# Designing a nanobody against a Mycoplasmopsis acyl carrier protein

A serine at the start of a helix, between an aspartate and a leucine, marks the place where acyl carrier proteins attach their phosphopantetheine arm. Our target is such a protein from Mycoplasmopsis, or possibly one domain of it, and the binder is a 113-residue nanobody.

Target sequence: MDRNKIKDIVVARLEKISKKKITPESSLEELKIDSLSLAELIYETELEFKIRIEDEALLKIKTVNNVIDTILNAKKN

Starting nanobody: QVQLQESGGGLVQAGGSLRLSCAASGNTLSLLIVGWYRQAPGKEREFVAAIDWSGNTRYADSVKGRFTISRDNAKNTVYLQMNSLKPEDTAVYYCASGLGRYWGQGTQVTVSS

Backbone model:
Amino acid sequence: MDRNKIKDIVVARLEKISKKKITPESSLEELKIDSLSLAELIYETELEFKIRIEDEALLKIKTVNNVIDTILNAKKN
Amino acid sequence: QVQLQESGGGLVQAGGSLRLSCAASGNTLSLLIVGWYRQAPGKEREFVAAIDWSGNTRYADSVKGRFTISRDNAKNTVYLQMNSLKPEDTAVYYCASGLGRYWGQGTQVTVSS
């Protein structure tokens, strides 16, 4: 998977949720992006890219870069 | 694997209350996010409420102010307190984890007028 493509998708989806401009360094807590919205984005991404992301990975996500890296490093289904 | 079992459904008069429970067994680390959904006869399953590991909640507009989702992590259980019930709340209620990856068998709630 292409990191820049994943970044663009993640940023666009999170900007839609937060209604704020986002960079890869942005903190989800500061953007007030709640874990329910994050989990929904991740499970949509699992379906779209045919990957599996373990639920405990959600606990480790603090920034937009963490979201991107989690998707890139996920096991293929 | 997580196994989910709903309970607490039944018949209740309009204006009444019920408390649904969703008990989990197996790998409860998968209970990071738990939701309640419902399906009335002839309708699509619809979202009711969800709760995450920190206690943040989300509700469908049709139930805001009447339903409260909560969790007791020591008991691996999520609750749906349903107050001010209406006939249109009649449905089979399902709990789900992983945004629909794991589902319970459902519990019937019937609200009579």

All structures and outcomes here are computed, with no experiment to confirm them. Residues are numbered sequentially along each chain, without an antibody numbering scheme.

The serine is target S35, in a largely helical site that mixes acidic and hydrophobic side chains. At the start, the binder's CDR1 rests on target L36, D55 and L59. CDR2 surrounds target S35, while CDR3 reaches target A39, Y43, E46, R52 and D55. Every substitution is made in the binder, on the best design so far.

## Design 1

What does S30->Q in CDR1 do?

Prediction: The modelled interface improves, and Q30 is carried forward. The serine has no lasting contact, whereas glutamine just reaches target R52 and D55. Its length may help, though such faint contacts explain little.

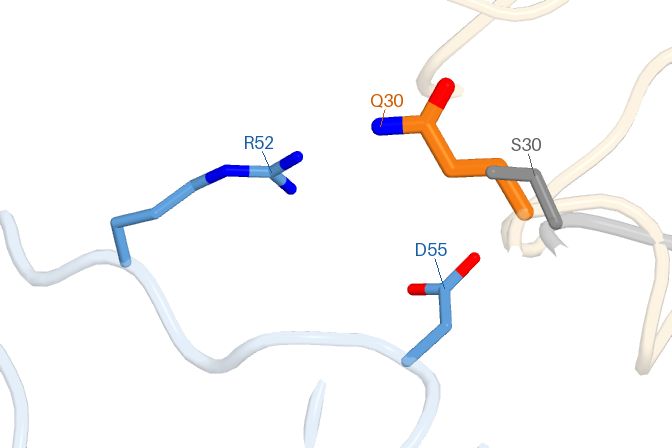
S30->Q beside target R52 and D55, with the old side chain gray, the new one orange and target residues blue. Throughout, dashed lines are the polar contacts of just the one model drawn; the description keeps to bonds found in a majority of the models.

## Design 2

How does R101->I in CDR3 fare?

Prediction: Predicted binding is sharply reduced, so R101 stays. Despite the nearby positive charge of target R52, the arginine forms salt bridges with target E46 and D55, lies against Y43 and R52, and hydrogen-bonds to the I53 backbone. With isoleucine, no reliable pose emerges, suggesting that these polar links anchor the loop.

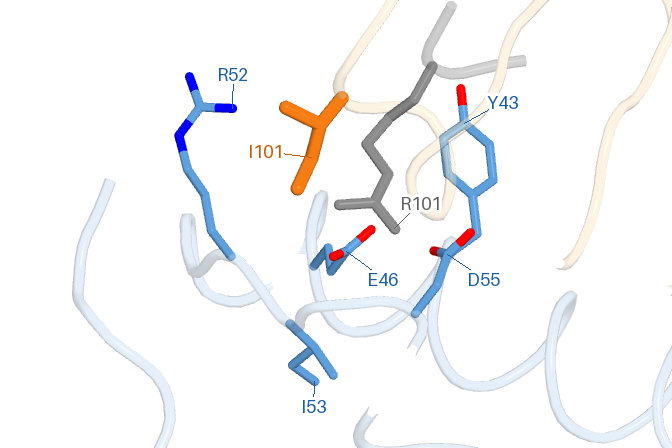
R101->I with target Y43, E46, R52, I53 and D55.

## Design 3

What follows from G100->P in CDR3?

Prediction: Predicted binding is essentially unchanged, and proline is not adopted. Glycine has no steady partner, and proline only grazes target Y43. Binder I33, L99 and R101 each give up some packing, evidently at little net cost.

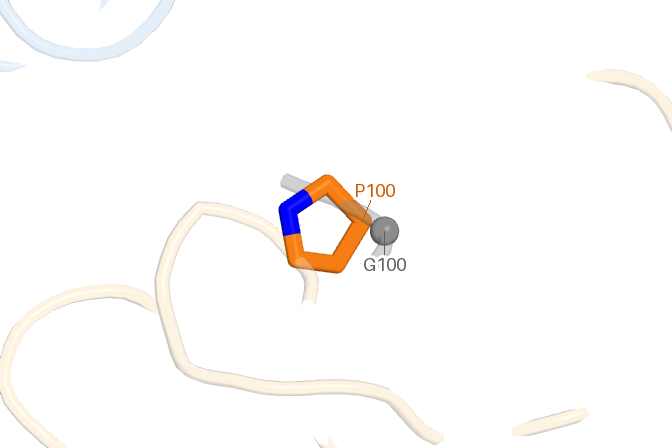
G100->P, with no target residue near enough to draw.

## Design 4

What about G100->R at the same position?

Prediction: This substitution is computed to be favorable and joins the best design so far. Arginine lies against target Y43, taking over that contact from binder R101. Binder I33 also reaches target L58, and the G98 backbone bonds to target D55. A long cationic side chain plausibly suits an aromatic ring in acidic surroundings.

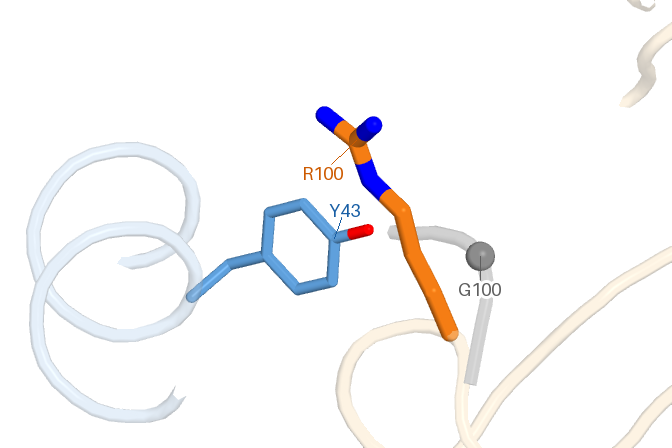
G100->R with target Y43.

## Design 5

What is the effect of R58->Y/G98->N, in CDR2 and CDR3?

Prediction: The modelled interface deteriorates, and neither is kept. Binder R58 has salt bridges to target D34 and E40 and a hydrogen bond to S37. Tyrosine instead packs against target D34 and L36 and bonds to S35. Binder N98 still bonds to target D55, but the pose shifts. Losing the salt bridges may matter, though either substitution could be responsible.

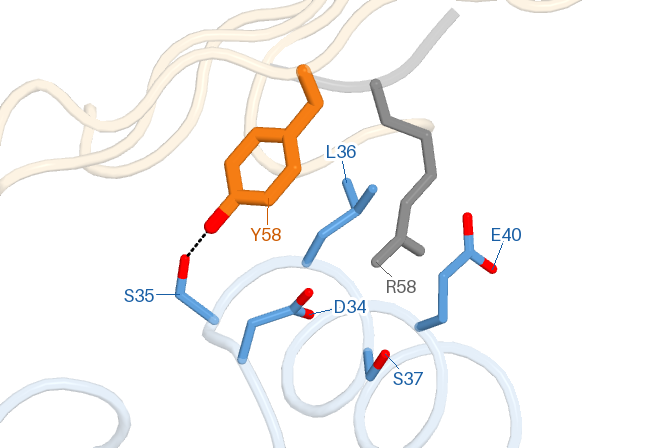
R58->Y with target D34, S35, L36, S37 and E40.

## Design 6

How does G98->L in CDR3 fare?

Prediction: It is computed to be strongly unfavorable, so glycine remains. The backbone hydrogen bond to target D55 disappears, and leucine merely brushes target L36. Binder Y102 also loses its bond to target R52. The loop probably has little room for a side chain here.

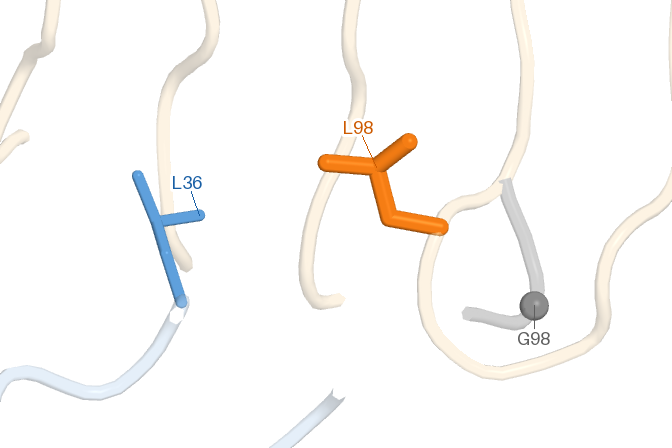
G98->L with target L36, the old binder superimposed on the new pose.

## Design 7

What happens with G98->K/Y102->Q, both in CDR3?

Prediction: Predicted binding is greatly reduced, and both are discarded. Lysine lies against target D55 without glycine's backbone bond and brings a positive charge near target R52. Glutamine loses the tyrosine's hydrogen bond to that same arginine. The effects cannot be separated, but the result fits a preference for glycine at binder position 98.

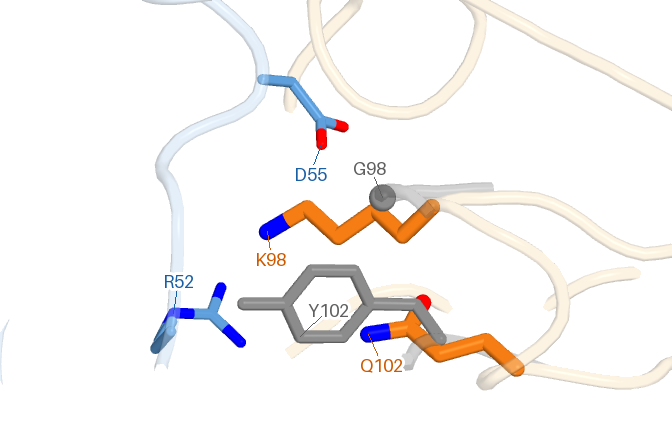
G98->K/Y102->Q with target R52 and D55.

## Design 8

What does L99->G in CDR3 do?

Prediction: The modelled interface deteriorates, so L99 is retained. Leucine nestles against target A39 and I42, while glycine makes only glancing contact with Y43 and D55. The neighboring binder G98 loses its backbone bond too. Leucine likely both covers a hydrophobic patch and steadies the loop.

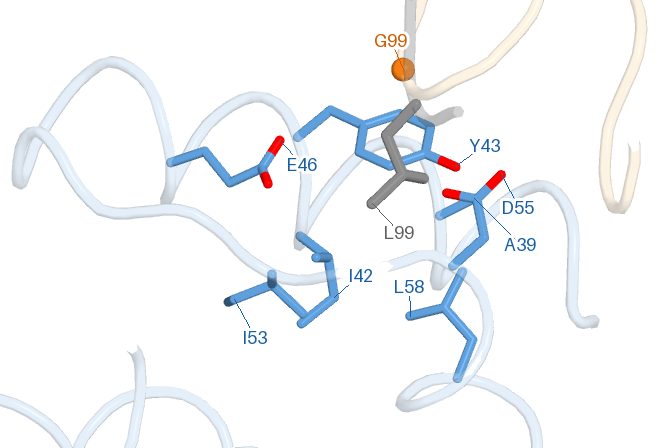
L99->G with target A39, I42, Y43, E46, I53, D55 and L58.

## Design 9

How does N56->G in CDR2 compare?

Prediction: Predicted binding stays about level, and the best design so far keeps N56. Both residues only skim target L36, so the asparagine side chain seems to contribute little.

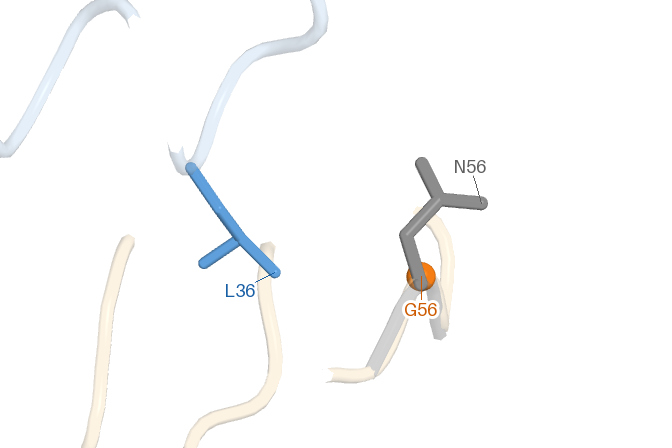
N56->G with target L36.

## Design 10

What follows from D52->T in CDR2?

Prediction: The substitution is computed to be unfavorable and is dropped. Like aspartate, threonine bonds to target S35 and packs against S35 and L36. Binder S54 and N56 gain contacts, but I33 leaves target L36 and R58 loses its salt bridge to target D34. The cost may lie in this rearrangement of neighbors.

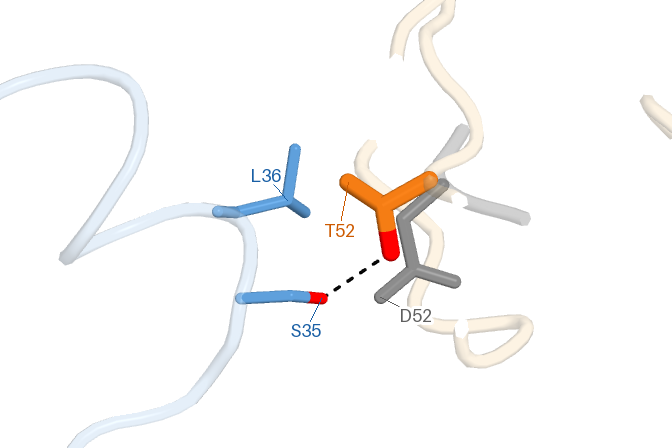
D52->T with target S35 and L36.

## Design 11

And what of D52->E?

Prediction: Predicted binding is reduced, leaving D52 in place. Glutamate preserves the charge and the contacts with target S35 and L36, yet binder I33 loses its packing on target L36 and L58. Charge alone appears insufficient, and the extra methylene may disturb the fit.

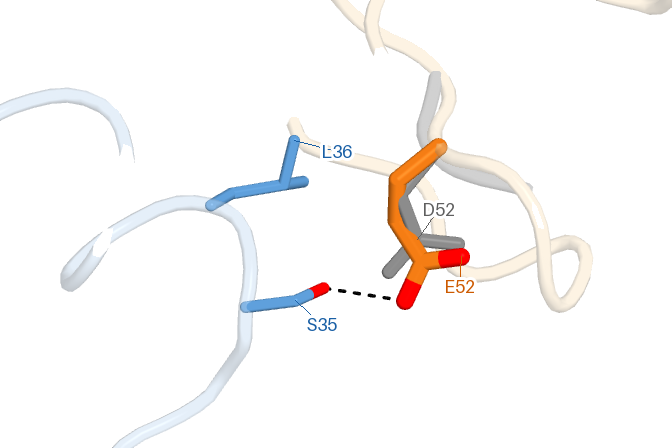
D52->E with target S35 and L36.

## Design 12

What is the effect of L32->Y/N56->R, in CDR1 and CDR2?

Prediction: The modelled interface improves, making this the best design so far. Binder L32 touches target D55 and L59, whereas tyrosine spans S35, L58 and L59. Arginine turns a marginal contact into packing on target D34 and L36. Binder N27, L29 and Q30 gain contacts with target E54 or E56, although I33 and W53 lose some packing. Both larger side chains may help, but their shares are unknown.

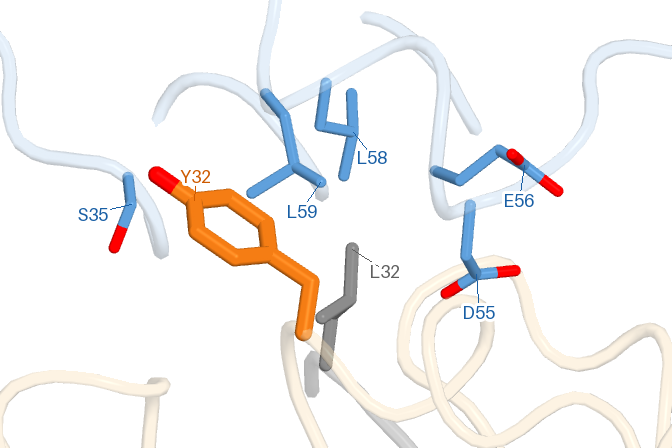
L32->Y with target S35, D55, E56, L58 and L59.

## Design 13

How does L29->V/D52->N, in CDR1 and CDR2, fare?

Prediction: The pair is computed to be unfavorable and is set aside. The shorter valine all but loses leucine's packing on target E56, and binder N27 and Q30 lose hydrogen bonds to the target. Asparagine keeps the bond to target S35, with its packing moving from S35 to L36. A loosened CDR1 or the missing charge could account for the loss.

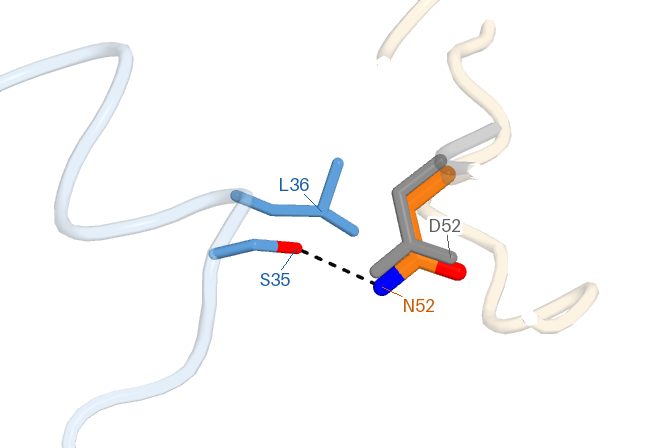
D52->N with target S35 and L36.

## Design 14

What happens with D52->N/S54->D, both in CDR2?

Prediction: The modelled interface deteriorates severely, and neither is carried forward. Asparagine again bonds to target S35, while the new aspartate only grazes it, from a position that had no steady contact. Binder Q30 stops packing on target E54. These modest changes do not explain so large a loss, though moving a negative charge beside an acidic target might contribute.

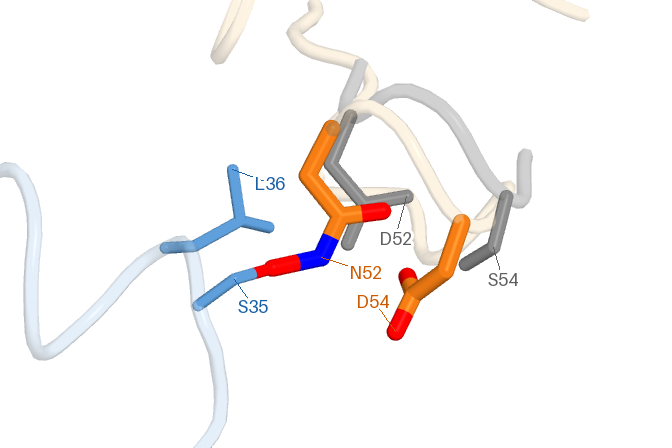
D52->N/S54->D with target S35 and L36.

## Design 15

What does the reversal R100->G in CDR3 do?

Prediction: Predicted binding is drastically reduced, so R100 stays. By now the arginine forms a salt bridge with target E40 as well as lying against Y43, and without it the pose becomes uncertain. Earlier designs manage with glycine, so this arrangement seems to have come to depend on the arginine.

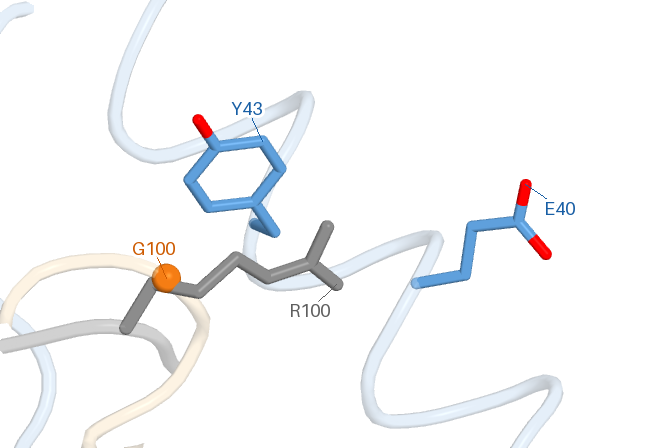
R100->G with target E40 and Y43.

## Design 16

What follows from Q30->H/L99->N, in CDR1 and CDR3?

Prediction: Together they are computed to be highly unfavorable, and both are rejected. Histidine loses glutamine's hydrogen bonds to target E54, E56 and the D55 backbone. Asparagine retains a backbone bond to target D55 but gives up leucine's packing on A39, I42, Y43, I53, D55 and L58. Design 8 makes the missing leucine a likely contributor, though it is not isolated here.

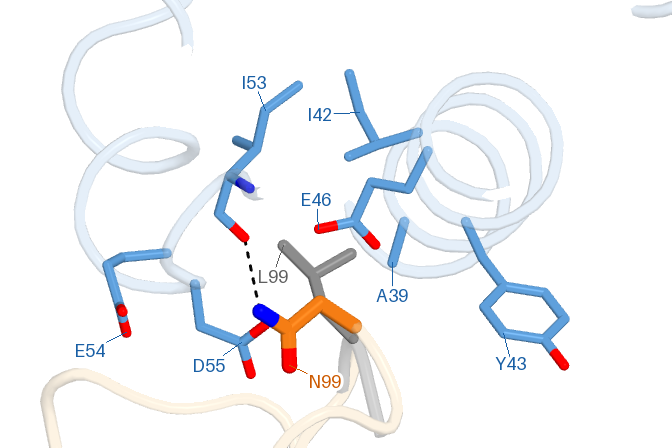
L99->N with target A39, I42, Y43, E46, I53, E54 and D55.

## Design 17

What is the effect of Q30->S/R56->L, in CDR1 and CDR2?

Prediction: Predicted binding is improved, and both are kept. Serine gives up glutamine's contacts with target E54, D55 and E56, but CDR1 resettles. Binder L31 meets target L59, and Y32 moves from target L58 and L59 to D55 and a hydrogen bond with E56. Leucine covers target D34 and L36 as arginine did, suggesting that packing there needs no charge. Neither substitution can be credited alone, but the earlier advantage of Q30 is not essential in this setting.

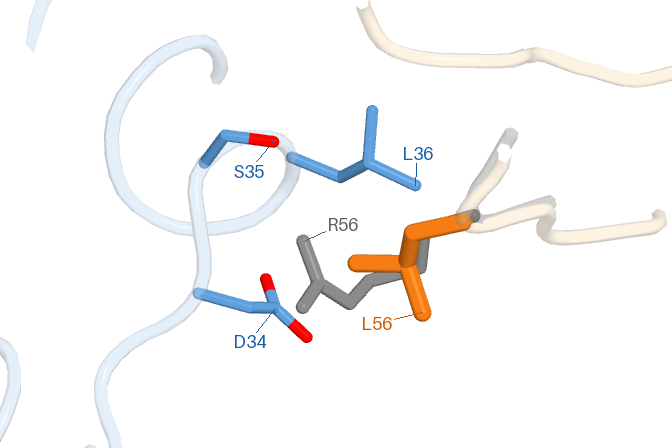
R56->L with target D34, S35 and L36.

## What this target wants from a binder

Design 17 is the best overall, with a confidently modelled interface and predicted binding much improved over the start. Its net substitutions are L32->Y/N56->L/G100->R.

Final nanobody: QVQLQESGGGLVQAGGSLRLSCAASGNTLSLYIVGWYRQAPGKEREFVAAIDWSGLTRYADSVKGRFTISRDNAKNTVYLQMNSLKPEDTAVYYCASGLRRYWGQGTQVTVSS

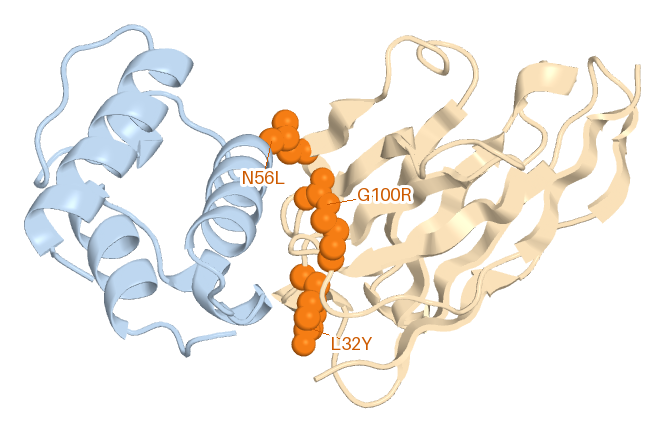
The final complex, with the target pale blue, the binder pale orange and side chains that differ from the start as orange spheres.

The predictions favor a CDR3 that combines hydrophobic packing with positive charge. Binder L99 covers the patch around target A39, I42 and L58. Binder R100 pairs with target E40 and lies against Y43, while binder R101 reaches target E46 and the I53 backbone. Glycine is preferred at binder position 98, where the backbone bonds to target D55.

In CDR2, they favor aspartate at binder position 52, bonded to target S35. Binder R58 against target D34 and S37 is worth keeping, as is the untested W53 against target S35, L58 and L59. Leucine at binder position 56 suits target D34 and L36, and tyrosine at 32 suits target D55 and E56, although both arrive in paired substitutions. The preference at binder position 30 appears to depend on its surroundings.

The predictions weigh against removing either CDR3 arginine, adding bulk at binder position 98, making position 99 tiny or polar, and replacing D52, even with a residue that keeps its hydrogen bond.